Mutations in a nanobody directed at the ribosomal silencing factor RsfS

The site considered here, on RsfS from Peptoclostridium, mixes aromatic and aliphatic side chains with charged ones across strands, helices and loops. A binder must cover the oily groups without stranding the nearby charges away from water. Nothing here is measured in a laboratory: structures and outcomes alike are computer predictions.

Target sequence: MNDEIRSLVKTIYESIDDKLGEDIKILNLSGLSPIADYFVIATAGSDRQAKAIVKEIEDNLAKRGVFARGREGLASAAWILLDFGDIIVHIFKGEERKFYDLERIWKDAKDEKIENL

Starting nanobody: QVQLQESGGGLVQAGGSLRLSCAASGSSFIIIAMDWDRQAPGKQRELVATINNGGDTRYADSVKGRFTISRDNAKNTVYLQMNSLKPEDTAVYYCNALTSDIYGIVSEYWGQGTQVTVSS

In silico complex, binder last:
């Protein structure tokens, strides 16, 4: 279970990186949330790039039989949320990431490094 | 769940003022941001003003200098002070909240809207 979730986080990270997503952060929510184990947070420079990132994530996870339970365009689509259950992906357009400051709200979560997965 | 209750809409003459209120209630949640949006007949809904968790604000260009968003954290209430109203401000105004619960679930909630009508 935990190894599969970590592998999925790696796939999500690589999907974002392949589409040139910026400032990818992985927050480990173990002990803070009984539902989600990880947030993956990244910045896209444009609407087109955000959509490409989302598609790459969904396509690569679908190859492994994993599908989003939901996809939401929050804040007039400035913030895309992909809900994979144990992993929640947050893609912010441009400066919206700093404005909503999800990382400050969840500052007690462990900043997980990709090399430790 | 979070419930949003809007109030303060009505009819006002051009040049007048109104103050809209939106009270958020429900069980354990953190407000990430609250917005006022509006929709005029035959137009798309547009963002008017937003205020984030830290108190930073943003405004649509069409309302800058005339409208002010603010909040009262003790009451979980956000306000929109609308001054120097124009007929083109006529719309249904909607309150919106982005929330996080203690489990990290982010949700978006909308109010039912309040009518603002600005007459010449």
């Amino acid at each position: 279970m935990n190894d599969e979730i970590r592998s999925l986080v790696k796939t999500i990270y690589e999907s974002i990186d392949d589409k040139l997503g910026e400032d990818i952060k992985i927050l480990n929510l173990s002990g803070l949330s009984p539902i989600a184990d990880y947030f993956v947070i990244a910045t896209a420079g444009s609407d087109r790039q955000a959509k490409a990132i989302v598609k790459e994530i969904e396509d690569n996870l679908a190859k492994r039989g994993v599908f989003a339970r939901g996809r939401e365009g929050l804040a007039s689509a400035a913030w895309i949320l992909l809900d994979f259950g144990d992993i929640i992906v947050h893609i912010f357009k441009g400066e919206e990431r700093k404005f909503y400051d999800l990382e400050r709200i969840w500052k007690d979560a462990k900043d997980e490094k990709i090399e430790n997965l | 769940q979070v419930q949003l209750q809007e109030s303060g809409g009505g009819l006002v003459q051009a040049g007048g003022s109104l103050r809209l209120s939106c009270a958020a209630s429900g069980s354990s949640f953190i407000i990430i941001a609250m917005d006022w949006d509006r929709q005029a007949p035959g137009k798309q809904r547009e963002l008017v003003a937003t205020i984030n968790n830290g108190g930073d604000t943003r405004y649509a260009d069409s309302v800058k200098g005339r409208f002010t968003i603010s909040r009262d954290n003790a009451k979980n209430t956000v306000y929109l002070q609308m001054n120097s109203l124009k007929p083109e401000d006529t719309a249904v105004y909607y309150c919106n909240a982005l929330t996080s619960d203690i489990y990290g679930i982010v949700s978006e909630y909308w109010g039912q809207g309040t009518q603002v009508t600005v007459s010449s």

Numbering runs sequentially along each chain, rather than following an antibody scheme. Mutations are always in the nanobody, and each round is compared with the baseline, the best design up to that point.

In round 1, the binder with D56E and L98G is a weaker predicted hit than the baseline. D56 in CDR2 only grazes target F99, whereas L98 in CDR3 rests on target L74, W79 and Y100. The variant cannot be placed reliably on the target. Stripping the leucine side chain is the more plausible cause, although the mutations are not separated.

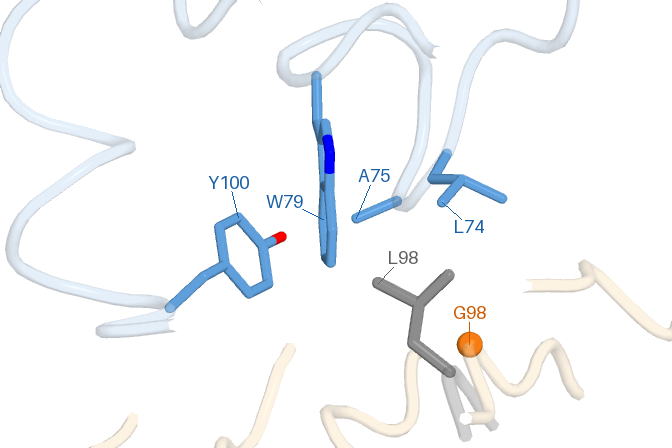
L98G near target L74, W79 and Y100, with the old side chain in gray, the new in orange and target residues in blue. In every panel, a dashed line is a polar contact in that particular model; the text goes by what most predictions agree on, which may be fewer bonds.

Introduced together in round 2, I32A and D101Q are a predicted setback for binding. I32 in CDR1 lies against target W79, Y100 and I105, while D101 in CDR3 just brushes target W106. No dependable binding geometry emerges. Alanine may be too short to span those hydrophobic residues, but the lost charge could also matter.

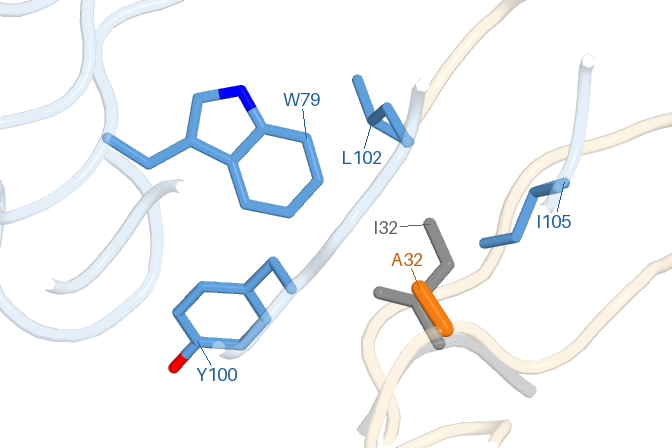
I32A near target W79, Y100 and I105.

The round 3 binder, bearing D56G, is computed to perform like the baseline and is not retained. Both aspartate and glycine make only marginal contact with target F99, so the carboxylate appears dispensable.

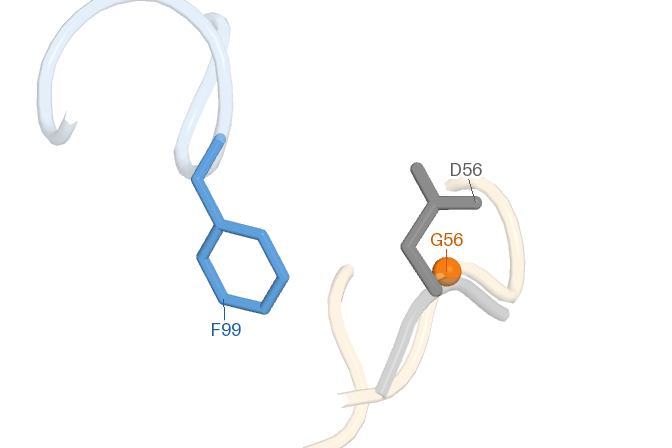
D56G beside target F99.

The I30G variant of round 4 is expected to bind about as well as the baseline, which stays unchanged. Neither residue at this CDR1 position contacts the target consistently. Elsewhere, binder F29 settles against target W106 and binder N53 loses its hydrogen bond to target R104, changes that may offset each other.

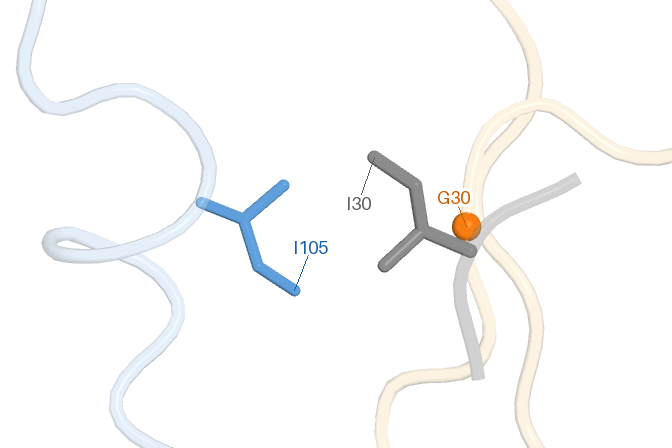
I30G near target I105.

Applied in round 5, N52E and N53Q are predicted to be detrimental to binding. In CDR2, N52 leans on target F99 and hydrogen-bonds to its backbone, and N53 bonds to target R104. The variant's placement is uncertain. Both replacements are longer by a methylene, which could misalign these bonds, and glutamate also cannot donate to a backbone carbonyl.

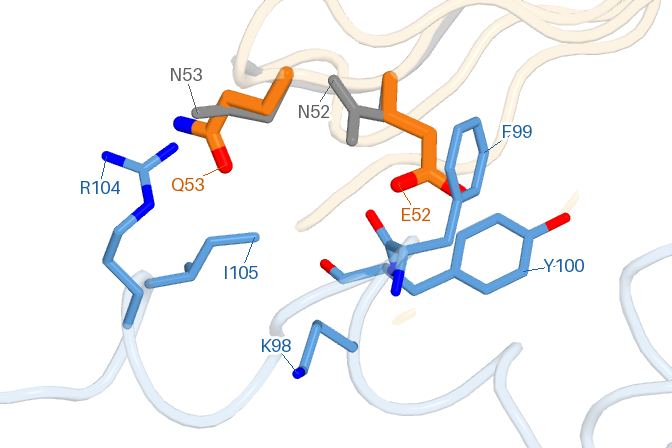
N52E and N53Q laid onto the earlier pose, near target F99, Y100 and R104.

In round 6, the binder with I32V and R58T is a weaker predicted hit than the baseline. Valine trims the side chain touching target W79, Y100 and I105. Threonine removes a CDR2 arginine that forms a salt bridge with target E96 and lies along target F99. With no reliable model of the complex, either loss could be responsible.

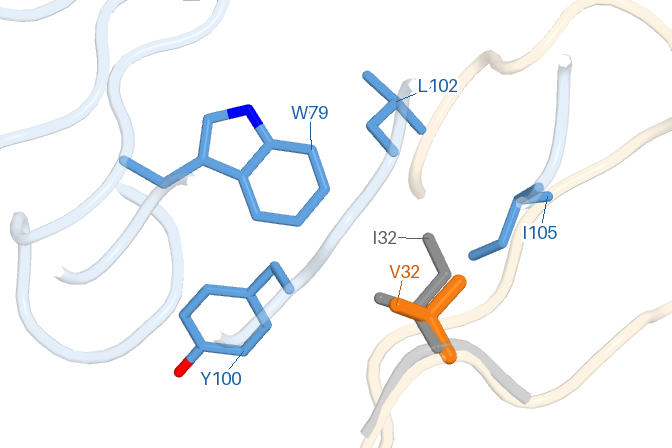
I32V laid onto the earlier pose, near target W79, Y100 and I105.

Introduced in round 7, R58W and L98I are an expected setback for binding. Tryptophan cannot replace the salt bridge to target E96, and isoleucine, branching closer to the backbone, may fit target L74, W79 and Y100 differently from leucine. The variant finds no convincing orientation, so both explanations remain inferences.

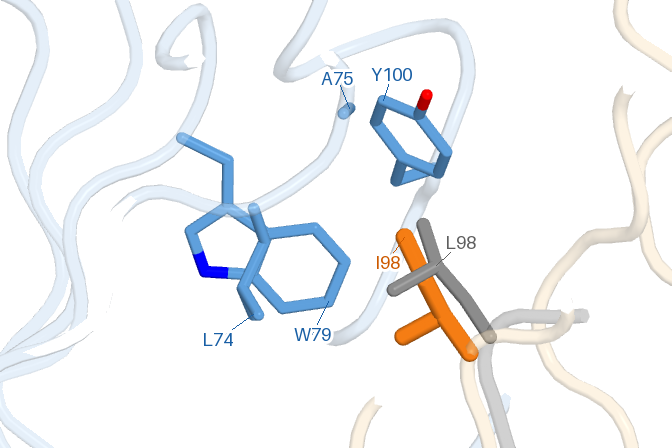
L98I near target L74, W79 and Y100.

The round 8 binder, bearing I32R and L98S, is predicted to underperform the baseline. Both original side chains touch target W79 and Y100, and the new contacts cannot be established. A charge and a small hydroxyl are probably poor substitutes for hydrocarbon against these rings.

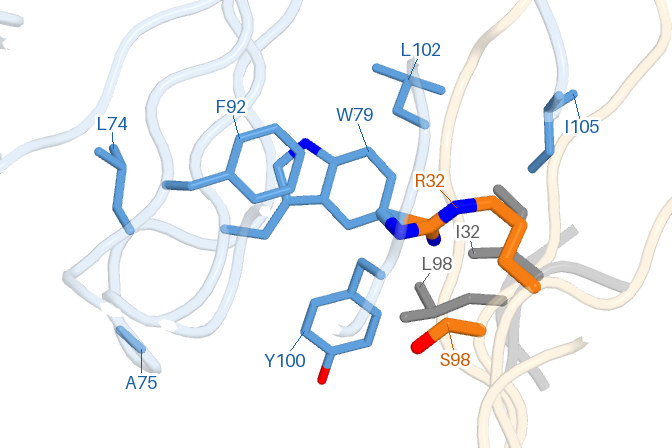
I32R and L98S near target L74, W79, Y100 and I105.

The N52G and E108L variant of round 9 is predicted to bind less avidly than the baseline. Glycine removes the side chain that engages target F99. E108 in CDR3 rests against target L74, where leucine would seem chemically suitable, yet the variant has no trustworthy pose and neither mutation can be judged alone.

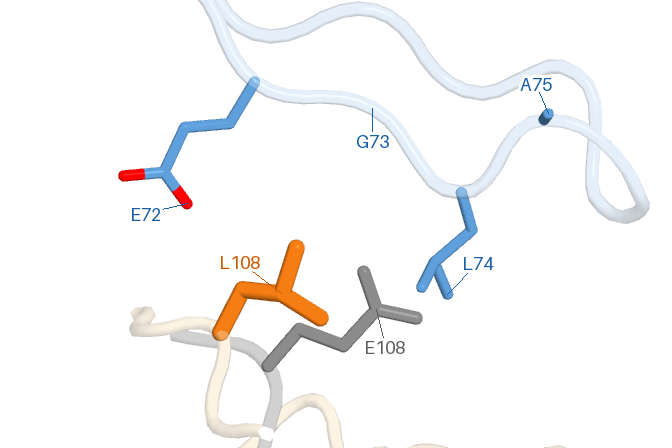
E108L near target E72 and L74.

Applied in round 10, I102D and G104H are predicted to be highly beneficial for binding, and the variant becomes the baseline. These CDR3 positions previously skimmed the target, I102 at target L32 and W106, and G104 at target F39 and W106. The nanobody now shifts, bringing D102 against target P34 and H104 lightly against target I35. Binder S100 gains contact with target W106, and binder I105 with target L81. Meanwhile binder L98 leaves target L74 and W79, and the bond from binder N53 to target R104 lapses. The modest new contacts hardly explain so large a gain, which may instead reflect a reseating of the loop by either mutation or both.

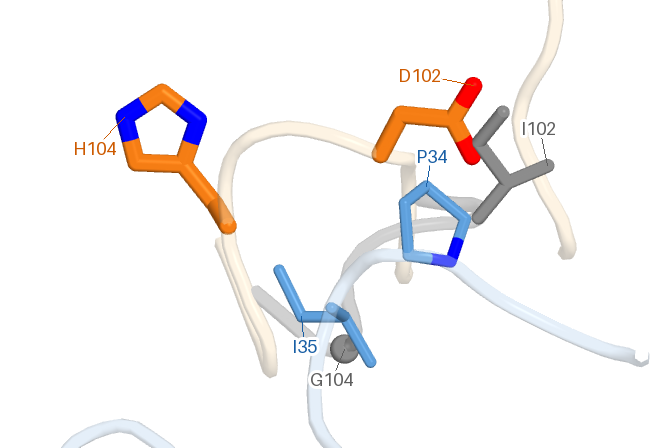
I102D and G104H near target P34 and I35, with the old binder laid onto the new pose.

In round 11, the binder with S100T and V106T, both in CDR3, is a stronger predicted hit than the baseline and replaces it. Position 100 loosens its contact with target W106. V106 covered target L74, W79 and L81, whereas T106 keeps the first two and adds a hydrogen bond to target E72. Binder L98 also regains target W79 as binder I32 loses it. Threonine, shaped like valine but carrying a hydroxyl, plausibly suits this boundary between oily and acidic residues, though the gain belongs to the pair.

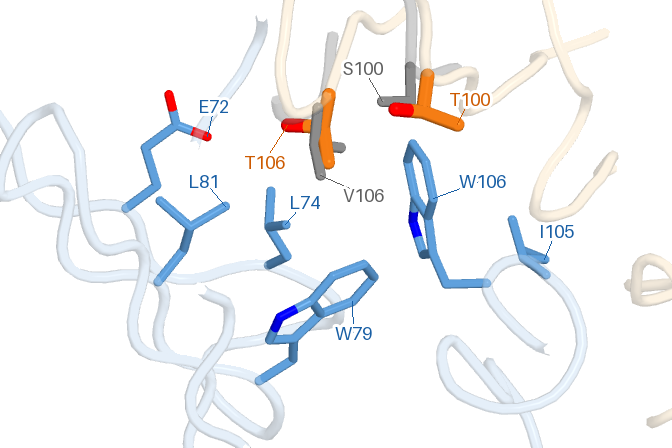
S100T and V106T near target E72, L74, W79, L81 and W106.

Introduced in round 12, L98M and D102S are a predicted setback for binding. Methionine still meets target W79, and serine still meets target P34, so the contacts do not explain the decline. Greater side-chain flexibility or the lost charge might contribute.

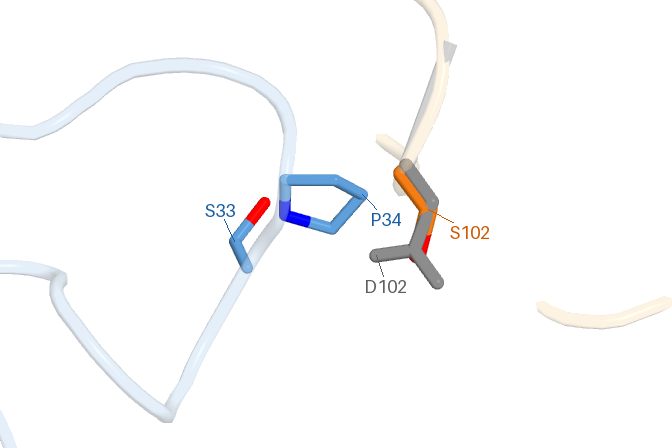
D102S beside target S33 and P34.

The round 13 binder, bearing T50L and G54S in CDR2, is modelled as performing like the baseline and is not retained. Leucine lies on target F99 as threonine did, and serine makes fuller contact with target R104 than glycine. The added bulk seems tolerated without net benefit.

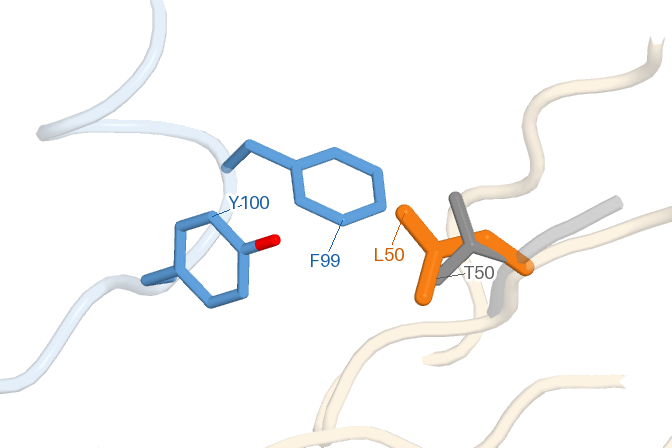
T50L near target F99 and Y100.

The R58Y and I105Y variant of round 14 is expected to bind far less avidly than the baseline. Y58 forfeits the salt bridge to target E96 and only grazes target F99. In CDR3, binder I105 sat among target I35, L81, D83 and I88. Tyrosine keeps target L81 and D83 but trades the two isoleucines for contact and a hydrogen bond with target E72. The pose shifts, and binder Y103 gains target L32, S33 and W106, while binder I30 leaves target I105 and binder D102 leaves target P34. The new contacts apparently cannot make up for the lost charge pair, the disturbed hydrophobic fit, or both.

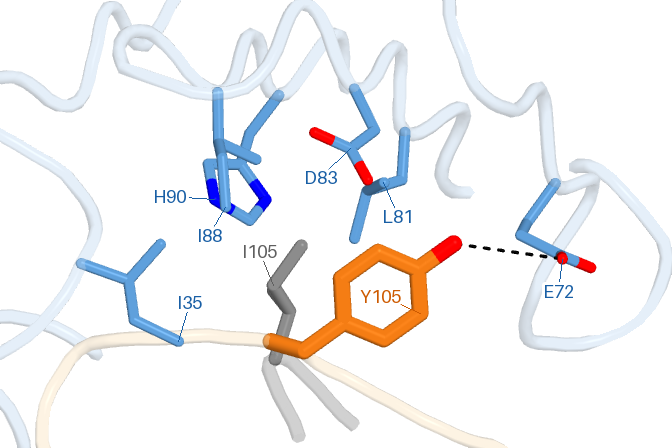
I105Y among target I35, E72, L81, D83 and I88.

Applied alone in round 15, T106G is predicted to be detrimental to binding. Glycine loses the hydrogen bond to target E72 and the contact with target W79, remaining only loosely near target E72 and L74. Binder I32 returns to target W79, binder D102 forms a backbone hydrogen bond with target I35, and binder I105 exchanges target D83 for F39. These adjustments fall short, suggesting that the threonine side chain itself matters.

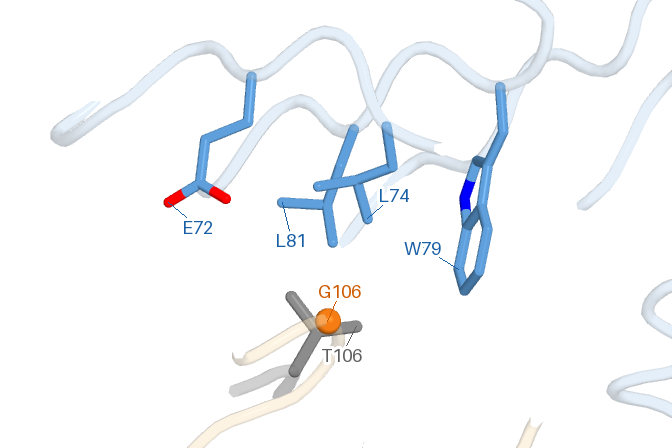
T106G near target E72, L74, W79 and L81.

In round 16, the binder with N52S is a stronger predicted hit than the baseline and is adopted. Serine preserves both the contact with target F99 and the hydrogen bond to its backbone, and binder I32 regains target W79. A shorter polar side chain may make the same bond while letting CDR1 settle more favorably.

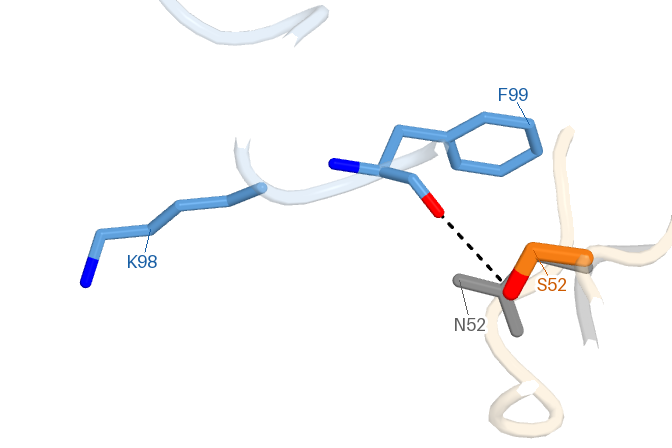
N52S beside target K98 and F99.

The round 16 design is the best overall, carrying N52S, S100T, I102D, G104H and V106T. Its interface is modelled with confidence, and its predicted binding is far better than that of the starting nanobody.

Final nanobody: QVQLQESGGGLVQAGGSLRLSCAASGSSFIIIAMDWDRQAPGKQRELVATISNGGDTRYADSVKGRFTISRDNAKNTVYLQMNSLKPEDTAVYYCNALTTDDYHITSEYWGQGTQVTVSS

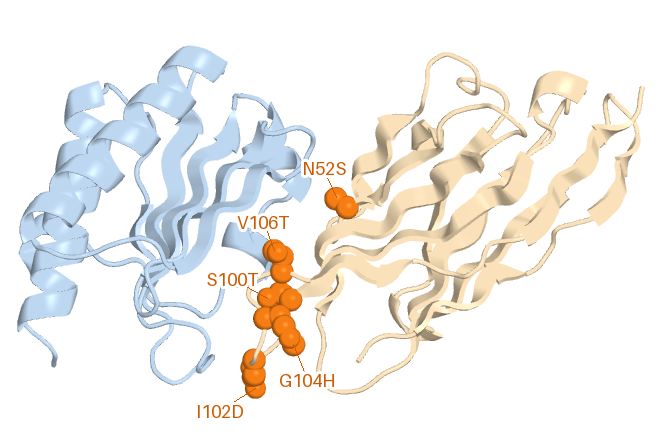
The final complex, with the target in pale blue, the binder in pale orange and side chains that differ from the start as orange spheres.

For this target, the predictions favor aliphatic side chains on the hydrophobic surface: binder I32 against target W79 and I105, binder L98 against target W79, and binder I105 against target L81 and I88. At the polar margins they favor small hydroxyl-bearing residues, with binder T106 bonding to target E72 while covering target L74 and W79, and binder S52 bonding to the backbone of target F99. Binder R58 supplies a positive charge for target E96, and binder N53 hydrogen-bonds to target R104. Binder D102 and H104, beside target P34 and I35, are favored as a pair.

The predictions disfavor removing the side chain at binder position 106. They also argue against replacing binder I32, L98 or R58, lengthening positions 52 and 53, or placing tyrosine at 105, although those changes appear only in double mutants. Binder positions 30 and 56 tolerate glycine in the starting design, and added contact at 50 and 54 brings no predicted gain.